# A nanobody against an iron-molybdenum cofactor biosynthesis protein

The starting design was a 118-residue nanobody modelled against a dinitrogenase iron-molybdenum cofactor biosynthesis protein from Thermoprotei, possibly a single domain of it.

Target: MAMIIAIPTEVVGGSLQLSLHFGRAQYFTFVEVSDNNYRVLETVENPHKTHGRGEHGTLIELLKSRRVNAVVVGGIGPRALQDLIEVGIKVYYVPEGLSLELNDVVKALINDELEEVSEHYSIYRHHECEHHRH

Starting nanobody: QVQLQESGGGLVQAGGSLRLSCAASGTISNFFLVGWYRQAPGKERELVAGIFSGGVTYYADSVKSRFTISRDNAKNTVYLQMNSLKPEDTAVYYCAAIGVNNLSEVYWGQGTQVTVSS

Predicted starting complex, target first:
Amino acid sequence: MAMIIAIPTEVVGGSLQLSLHFGRAQYFTFVEVSDNNYRVLETVENPHKTHGRGEHGTLIELLKSRRVNAVVVGGIGPRALQDLIEVGIKVYYVPEGLSLELNDVVKALINDELEEVSEHYSIYRHHECEHHRH
Amino acid sequence: QVQLQESGGGLVQAGGSLRLSCAASGTISNFFLVGWYRQAPGKERELVAGIFSGGVTYYADSVKSRFTISRDNAKNTVYLQMNSLKPEDTAVYYCAAIGVNNLSEVYWGQGTQVTVSS
Repeated sequence: MAMIIAIPTEVVGGSLQLSLHFGRAQYFTFVEVSDNNYRVLETVENPHKTHGRGEHGTLIELLKSRRVNAVVVGGIGPRALQDLIEVGIKVYYVPEGLSLELNDVVKALINDELEEVSEHYSIYRHHECEHHRH
Repeated sequence: QVQLQESGGGLVQAGGSLRLSCAASGTISNFFLVGWYRQAPGKERELVAGIFSGGVTYYADSVKSRFTISRDNAKNTVYLQMNSLKPEDTAVYYCAAIGVNNLSEVYWGQGTQVTVSS
């Protein structure tokens, strides 16, 4: 069954990579994934690049209009995560140490190498309250 | 196969302009990214400007406001208008296309030399 994913992306060193800043990414790249294959559908500018109240609502509407089932992130704020969960969009996390190159990120999702964050929401919120810095 | 053919390079004085063209054998809108890379001697190849399949453009900071990328889907051609050229823009410019099904596979043109004299 095909899954449409949205990936926050930016150009780094001449290549398109996962952006570590979900809300302030340069672009969102939409990819259709089925079985062991994928097809890039489009890349759009992130509406959040321009400042203003209600920008999270604009991004959510963009994702819904593209029938997005999941997003892949390297980092995401708690408000954005909550907004995605509330509209039924799954969130997958790329752990430190994995390649951020777009092809590699998509292949990692296909190979079930990414952890789904929405199942671990309470754990994430718990650690947010601690001031243990390394 | 996909073939890309560049034209429009040459020698120009600083402050001048050139327009590069890239004609493709396939439909350009079927590519994730079609764009221009450049490589100066001793430097790594860098993406200078690109058009994603949805029409959104990218420009490297070093060329922003001076270069404009555009496409003509009817002619399967991508253009790079280069204004206010600087000696630092001297490089071989390559047209490139990246397919939607395998982002690691890049199709390259042969390259066209741009030389900006001071």

Numbering runs sequentially along each chain, without an antibody scheme. The nanobody lay across several target strands. Its Phe32 in CDR1 and Phe52 in CDR2 shared target Leu16, while CDR3 paired backbones with target Val40 and reached toward a helix at target Leu102 and Asn103.

All structures and outcomes here are computed predictions rather than laboratory measurements. Each round mutated the template, the best design so far.

## Round 1: Y58L

Binder Tyr58, in CDR2, rested against target Val11. The Y58L binder was predicted to underperform the template. Leucine only grazed target Val11 and Tyr27, probably lacking the ring's reach.

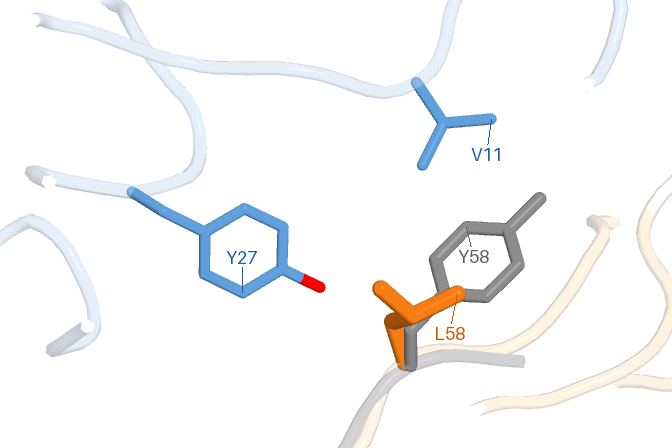
Y58L near target Val11 and Tyr27, with the old side chain gray, the new one orange and target residues blue. Throughout, dashed lines are the polar contacts of just the one model drawn; some don't hold up in repeat predictions, and the text doesn't count them.

## Round 2: V56L/Y58R/N101D

Binder Val56 touched target Tyr27 and Val44, Tyr58 touched target Val11, and CDR3's Asn101 brushed target Tyr38 and Arg39. Predicted affinity came out far behind the template's. No reliable pose emerged, and no single mutation could be blamed.

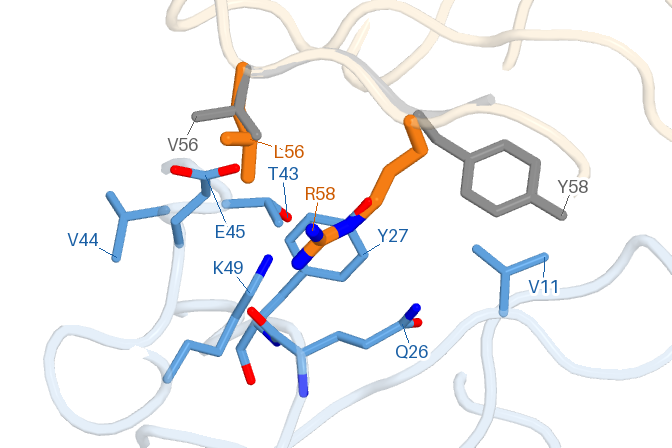
V56L/Y58R laid onto the template's pose, near target Val11, Tyr27 and Val44.

## Round 3: V56S/T57L/N102F

Beside binder Val56, the Thr57 backbone hydrogen-bonded to target Tyr27, while CDR3's Asn102 skimmed target Tyr38 and Asn103. The trio was a large predicted downgrade to binding. The variant could not be placed confidently, leaving the cause unresolved.

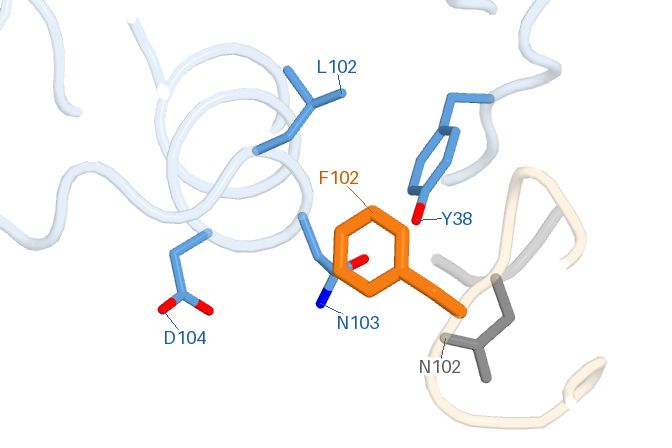
N102F laid onto the template's pose, near target Tyr38 and Asn103.

## Round 4: F52H/G54N/L103Q

Binder Phe52 nestled among target Leu16, Tyr27 and Thr43, and Gly54 had no steady partner. Binder Leu103 lay against target Tyr38, Val40, Leu102 and Asn103. Once mutated, the binder was expected to grip more loosely than the template. It shifted pose, with His52 and Asn54 around target Tyr93 and Gln103 unengaged. Making two hydrophobic residues polar may have undermined the original site.

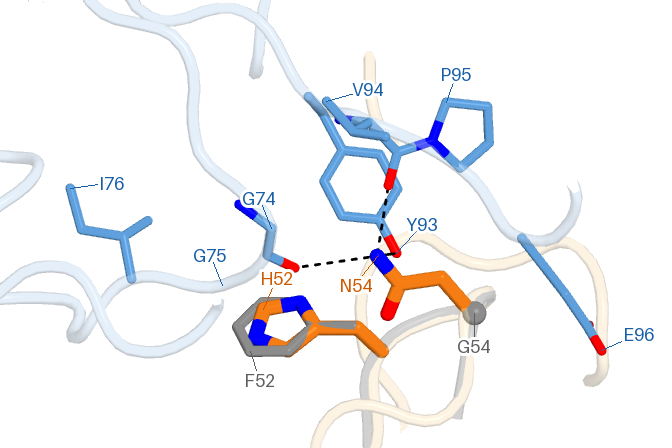
F52H/G54N with the old binder laid onto the new pose, near target Gly75, Tyr93 and Pro95.

## Round 5: G54S/V56K

This pair replaced the binder's unengaged Gly54 and its Val56, which touched target Tyr27 and Val44. The variant was predicted to underperform the template. In a different pose, Ser54 hydrogen-bonded to target Glu115 and Lys56 formed a salt bridge with it, apparently a poor trade for the original packing.

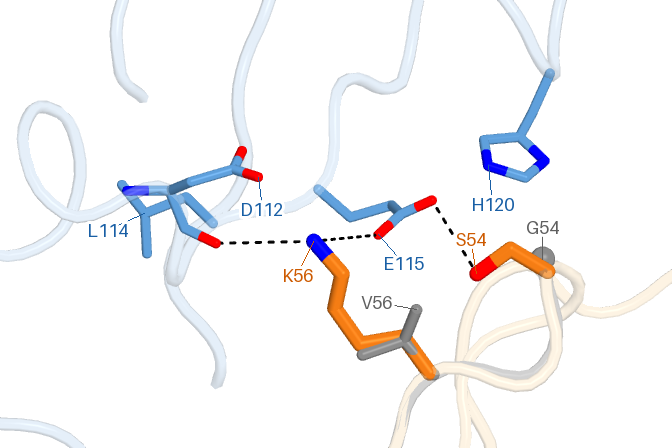
G54S/V56K with the old binder laid onto the new pose, near target Leu114 and Glu115.

## Round 6: V100A

Binder Val100, in CDR3, pressed on target Arg39 and Val40 and made a backbone hydrogen bond with the latter. The variant's predicted affinity came out far ahead, and V100A entered the template.

Alanine kept the bond but gave up the packing. Elsewhere, binder Phe32 reached target Leu102, while Ser53 gained a backbone bond to target Thr43 and Val56 settled against that same threonine. The smaller side chain probably let the whole binder seat more closely.

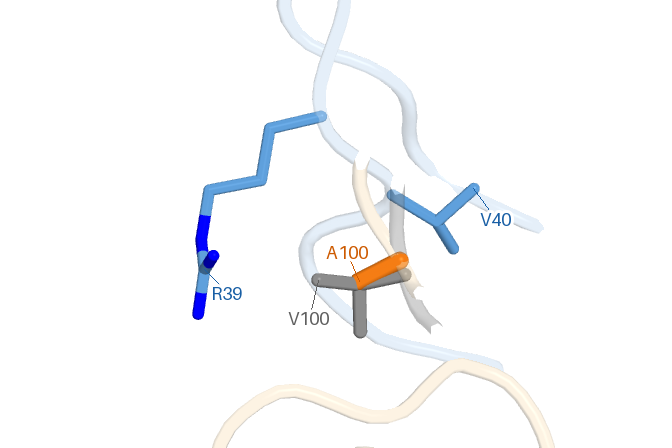
V100A beside target Arg39 and Val40.

## Round 7: N30S/S104D

Binder Asn30, in CDR1, grazed target Arg39, and CDR3's Ser104 hydrogen-bonded to target Asn103 and Lys107. The pair was neutral for predicted binding and was not kept. Ser30 had no steady contact, while Asp104 retained the bond to Asn103 and formed a salt bridge with Lys107. The cost of desolvating a charge may have offset that attraction.

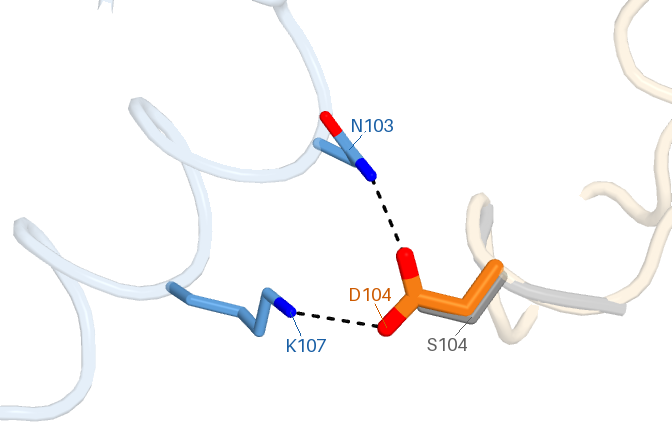
S104D beside target Asn103 and Lys107.

## Round 8: V56Y

Binder Val56 now sat against target Tyr27, Thr43 and Glu45. With tyrosine there, the binder was expected to grip far more loosely than the template. No dependable pose was found. Since leucine, serine and lysine had also appeared in losing combinations, this spot may favor a compact hydrophobic residue.

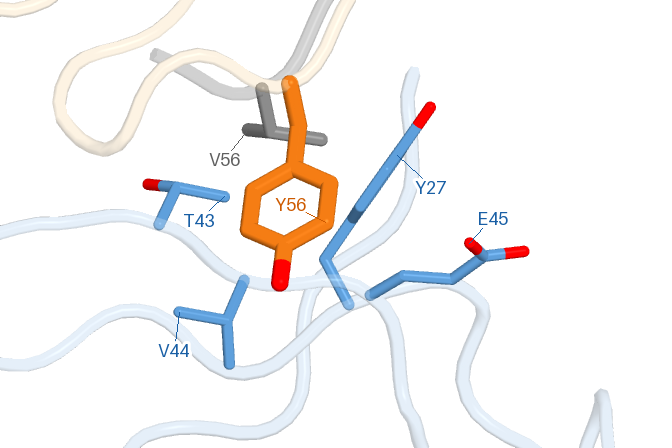
V56Y near target Tyr27, Thr43, Val44 and Glu45.

## Round 9: N101F/L103Y

Binder Asn101 hydrogen-bonded to target Arg39, and Leu103 lay among target Tyr38, Val40, Leu102 and Asn103. The double mutant was predicted to underperform the template. Phe101 packed against target Asn37 and Arg39, but Tyr103 touched only target Asn103, and binder Ser104 lost both hydrogen bonds. The rings may have unseated CDR3.

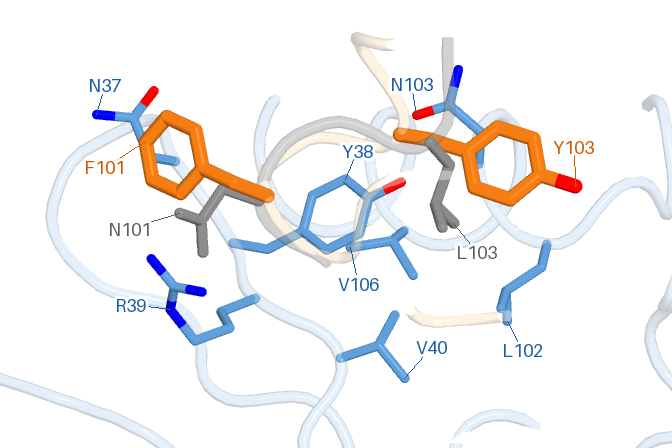
N101F/L103Y near target Asn37, Tyr38, Arg39 and Asn103.

## Round 10: A100L

Binder Ala100 held target Val40 through its backbone alone. The variant's computed affinity came out far behind the template's. Leucine kept that bond and added packing on Val40, yet the contacts gained in round 6 vanished. Like valine, it probably propped the binder away from the target.

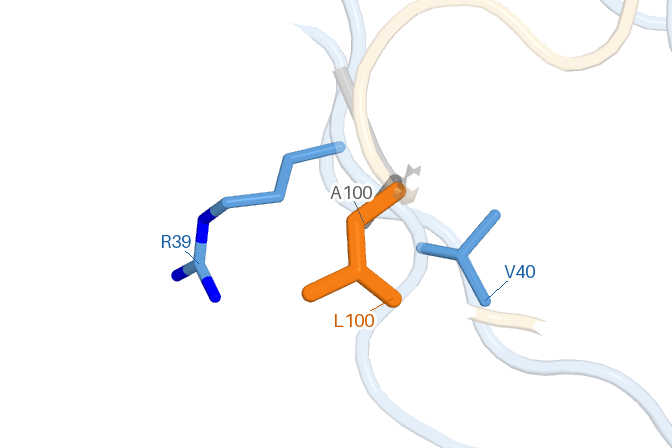
A100L beside target Arg39 and Val40.

## Round 11: N30T

Binder Asn30 made only glancing contact with target Arg39. N30T was a neutral mutation for predicted binding, and the template stood. Threonine, like serine earlier, found no steady partner, suggesting a peripheral position.

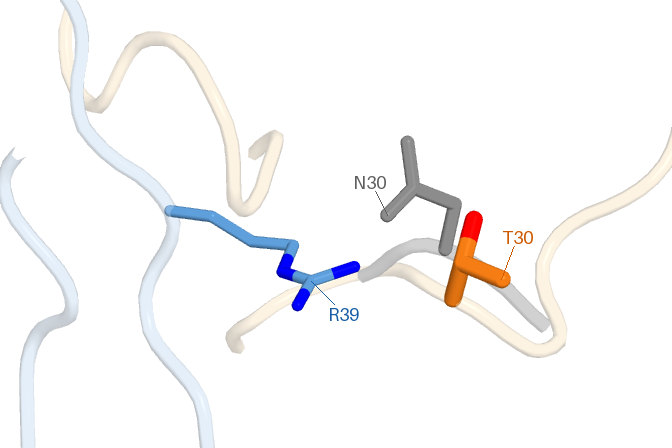
N30T near target Arg39.

## Round 12: F32M/S53L

Binder Phe32 touched target Leu16, Val40 and Leu102, while Ser53 offered just its backbone bond to target Thr43. With both mutations, the binder was expected to grip more tightly, and it became the template.

Met32 lost target Leu102, but Leu53 kept the backbone bond and added packing on target Val40 and Leu41. That hydrophobic coverage plausibly drove the gain, although neither mutation was tested alone.

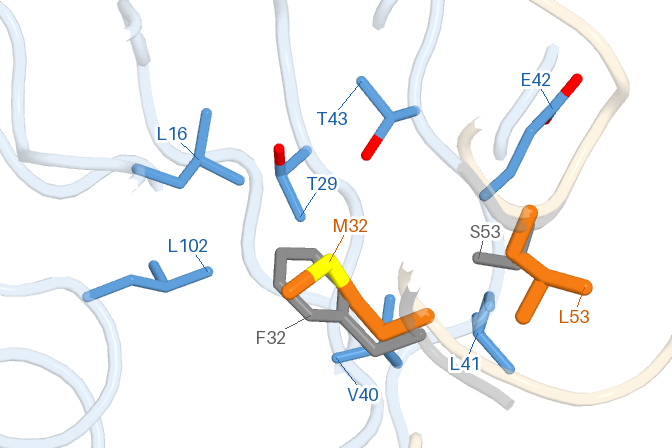
F32M/S53L near target Leu16, Val40, Leu41, Thr43 and Leu102.

## Round 13: F52D

Binder Phe52 lay among target Leu16, Tyr27 and Thr43. The F52D binder was predicted to underperform the template by a wide margin and had no convincing pose. Aspartate presumably removed ring packing while bringing charge into a largely hydrophobic patch.

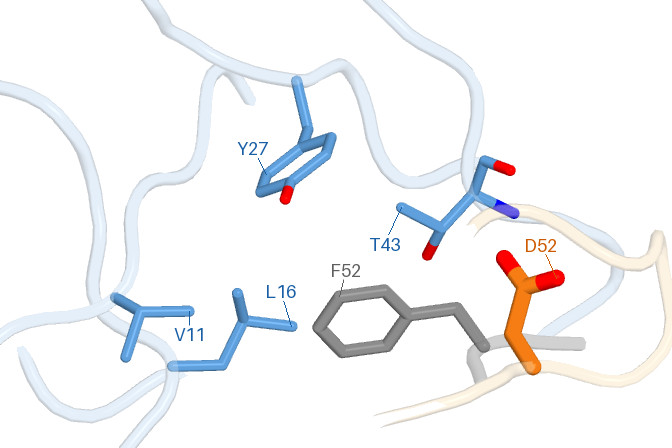
F52D laid onto the template's pose, near target Leu16, Tyr27 and Thr43.

## Round 14: F52Y

This mutation added a hydroxyl to the same binder ring, beside target Leu16, Tyr27 and Thr43. Predicted affinity came out far behind the template's, again without a reliable pose. Together with aspartate and the histidine combination, this suggested a snug site intolerant of polar groups.

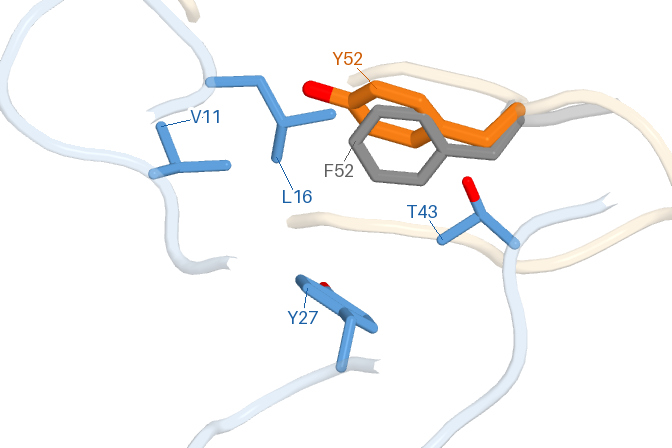
F52Y laid onto the template's pose, near target Leu16, Tyr27 and Thr43.

## Round 15: N102L

Binder Asn102 only brushed target Tyr38. N102L was a large predicted downgrade, with no trustworthy pose. So light a contact does not explain the result. Asparagine may support the shape of CDR3, which would also fit the phenylalanine variant in round 3.

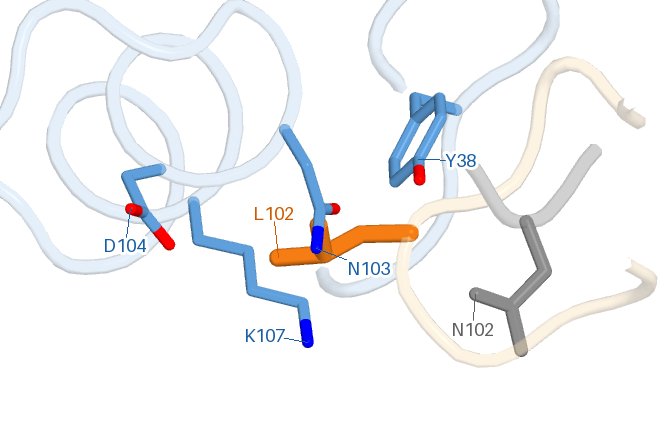
N102L laid onto the template's pose, near target Tyr38 and Asn103.

## Round 16: M32F/T57I/S104D

Binder Met32 touched target Leu16 and Val40, Thr57 bonded through its backbone to target Tyr27, and Ser104 hydrogen-bonded to target Asn103. Once mutated, the binder was expected to grip more tightly, and all three mutations were carried forward.

The restored Phe32 regained target Leu102, Asp104 added a salt bridge to target Lys107, and Ile57 merely grazed Tyr27. Binder framework residues Glu46 and Leu47 also engaged target Gly13. Credit could not be divided, particularly as S104D had belonged to a neutral pair earlier.

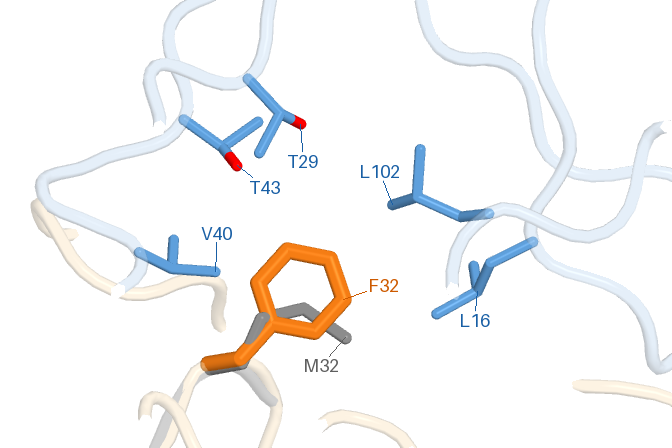
M32F near target Leu16, Val40 and Leu102.

## Round 17: G99D

Binder Gly99, in CDR3, had no steady target contact. The G99D binder was predicted to perform like the template, which stayed unchanged. Aspartate found no partner either, probably explaining the indifference.

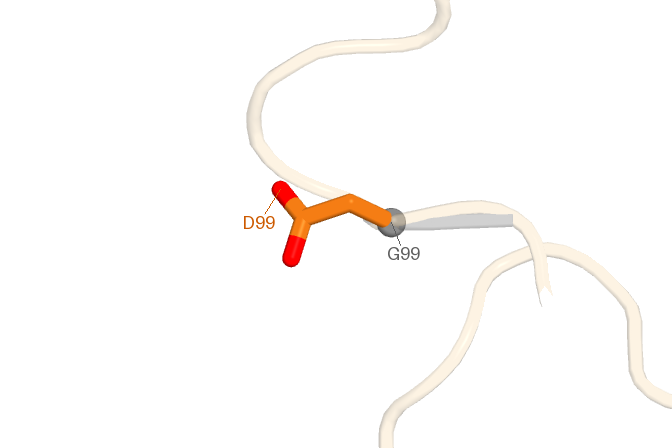
G99D, with no target residue close enough to be drawn.

## Round 18: N101V

Binder Asn101 lightly touched target Tyr38 and Arg39. The variant's predicted affinity came out behind the template's. Valine packed on Arg39, but the framework contacts with target Gly13 were lost. A neutral polar residue may suit this position, since aspartate and phenylalanine had also appeared in losing variants.

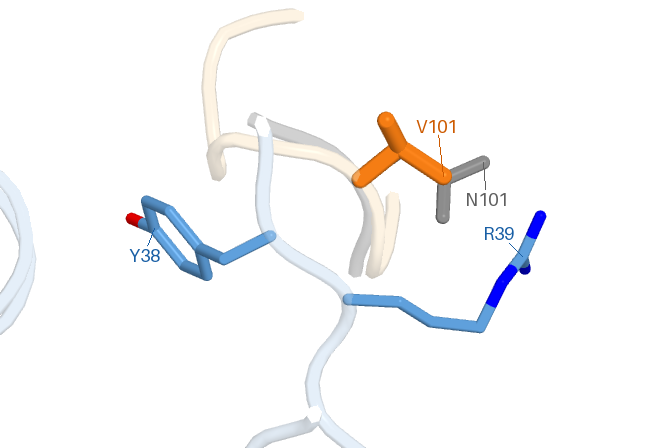
N101V beside target Tyr38 and Arg39.

## What this target wants from a binder

The best design came from round 16 and carried S53L/T57I/V100A/S104D. It had a confidently modelled interface and was predicted to bind far better than the start.

Final nanobody: QVQLQESGGGLVQAGGSLRLSCAASGTISNFFLVGWYRQAPGKERELVAGIFLGGVIYYADSVKSRFTISRDNAKNTVYLQMNSLKPEDTAVYYCAAIGANNLDEVYWGQGTQVTVSS

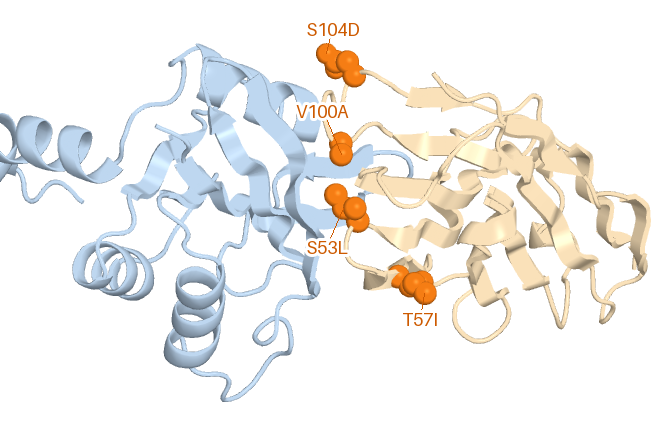
The final complex, with the target pale blue, the binder pale orange and side chains that differ from the start as orange spheres.

The predictions favor a close fit along the target's strands, secured by backbone bonds from binder position 100 to target Val40 and from 53 to target Thr43. Binder position 100 wants a side chain as small as alanine's, and 52 wants phenylalanine against target Leu16 and Tyr27. Compact Val56 and aromatic Tyr58 complete that side of the binder.

With less certainty, because the mutations came in groups, the predictions favor binder Phe32 and Leu53 around target Val40, Leu103 between target Tyr38 and the helix, and Asp104 facing target Lys107. Binder positions 30 and 99 tolerated the substitutions tried.

They argue against bulk at binder positions 56 and 100, polar groups at 52, and hydrophobic replacements for Asn101 or Asn102. An extra local contact was a poor bargain when it came at the cost of the fit elsewhere.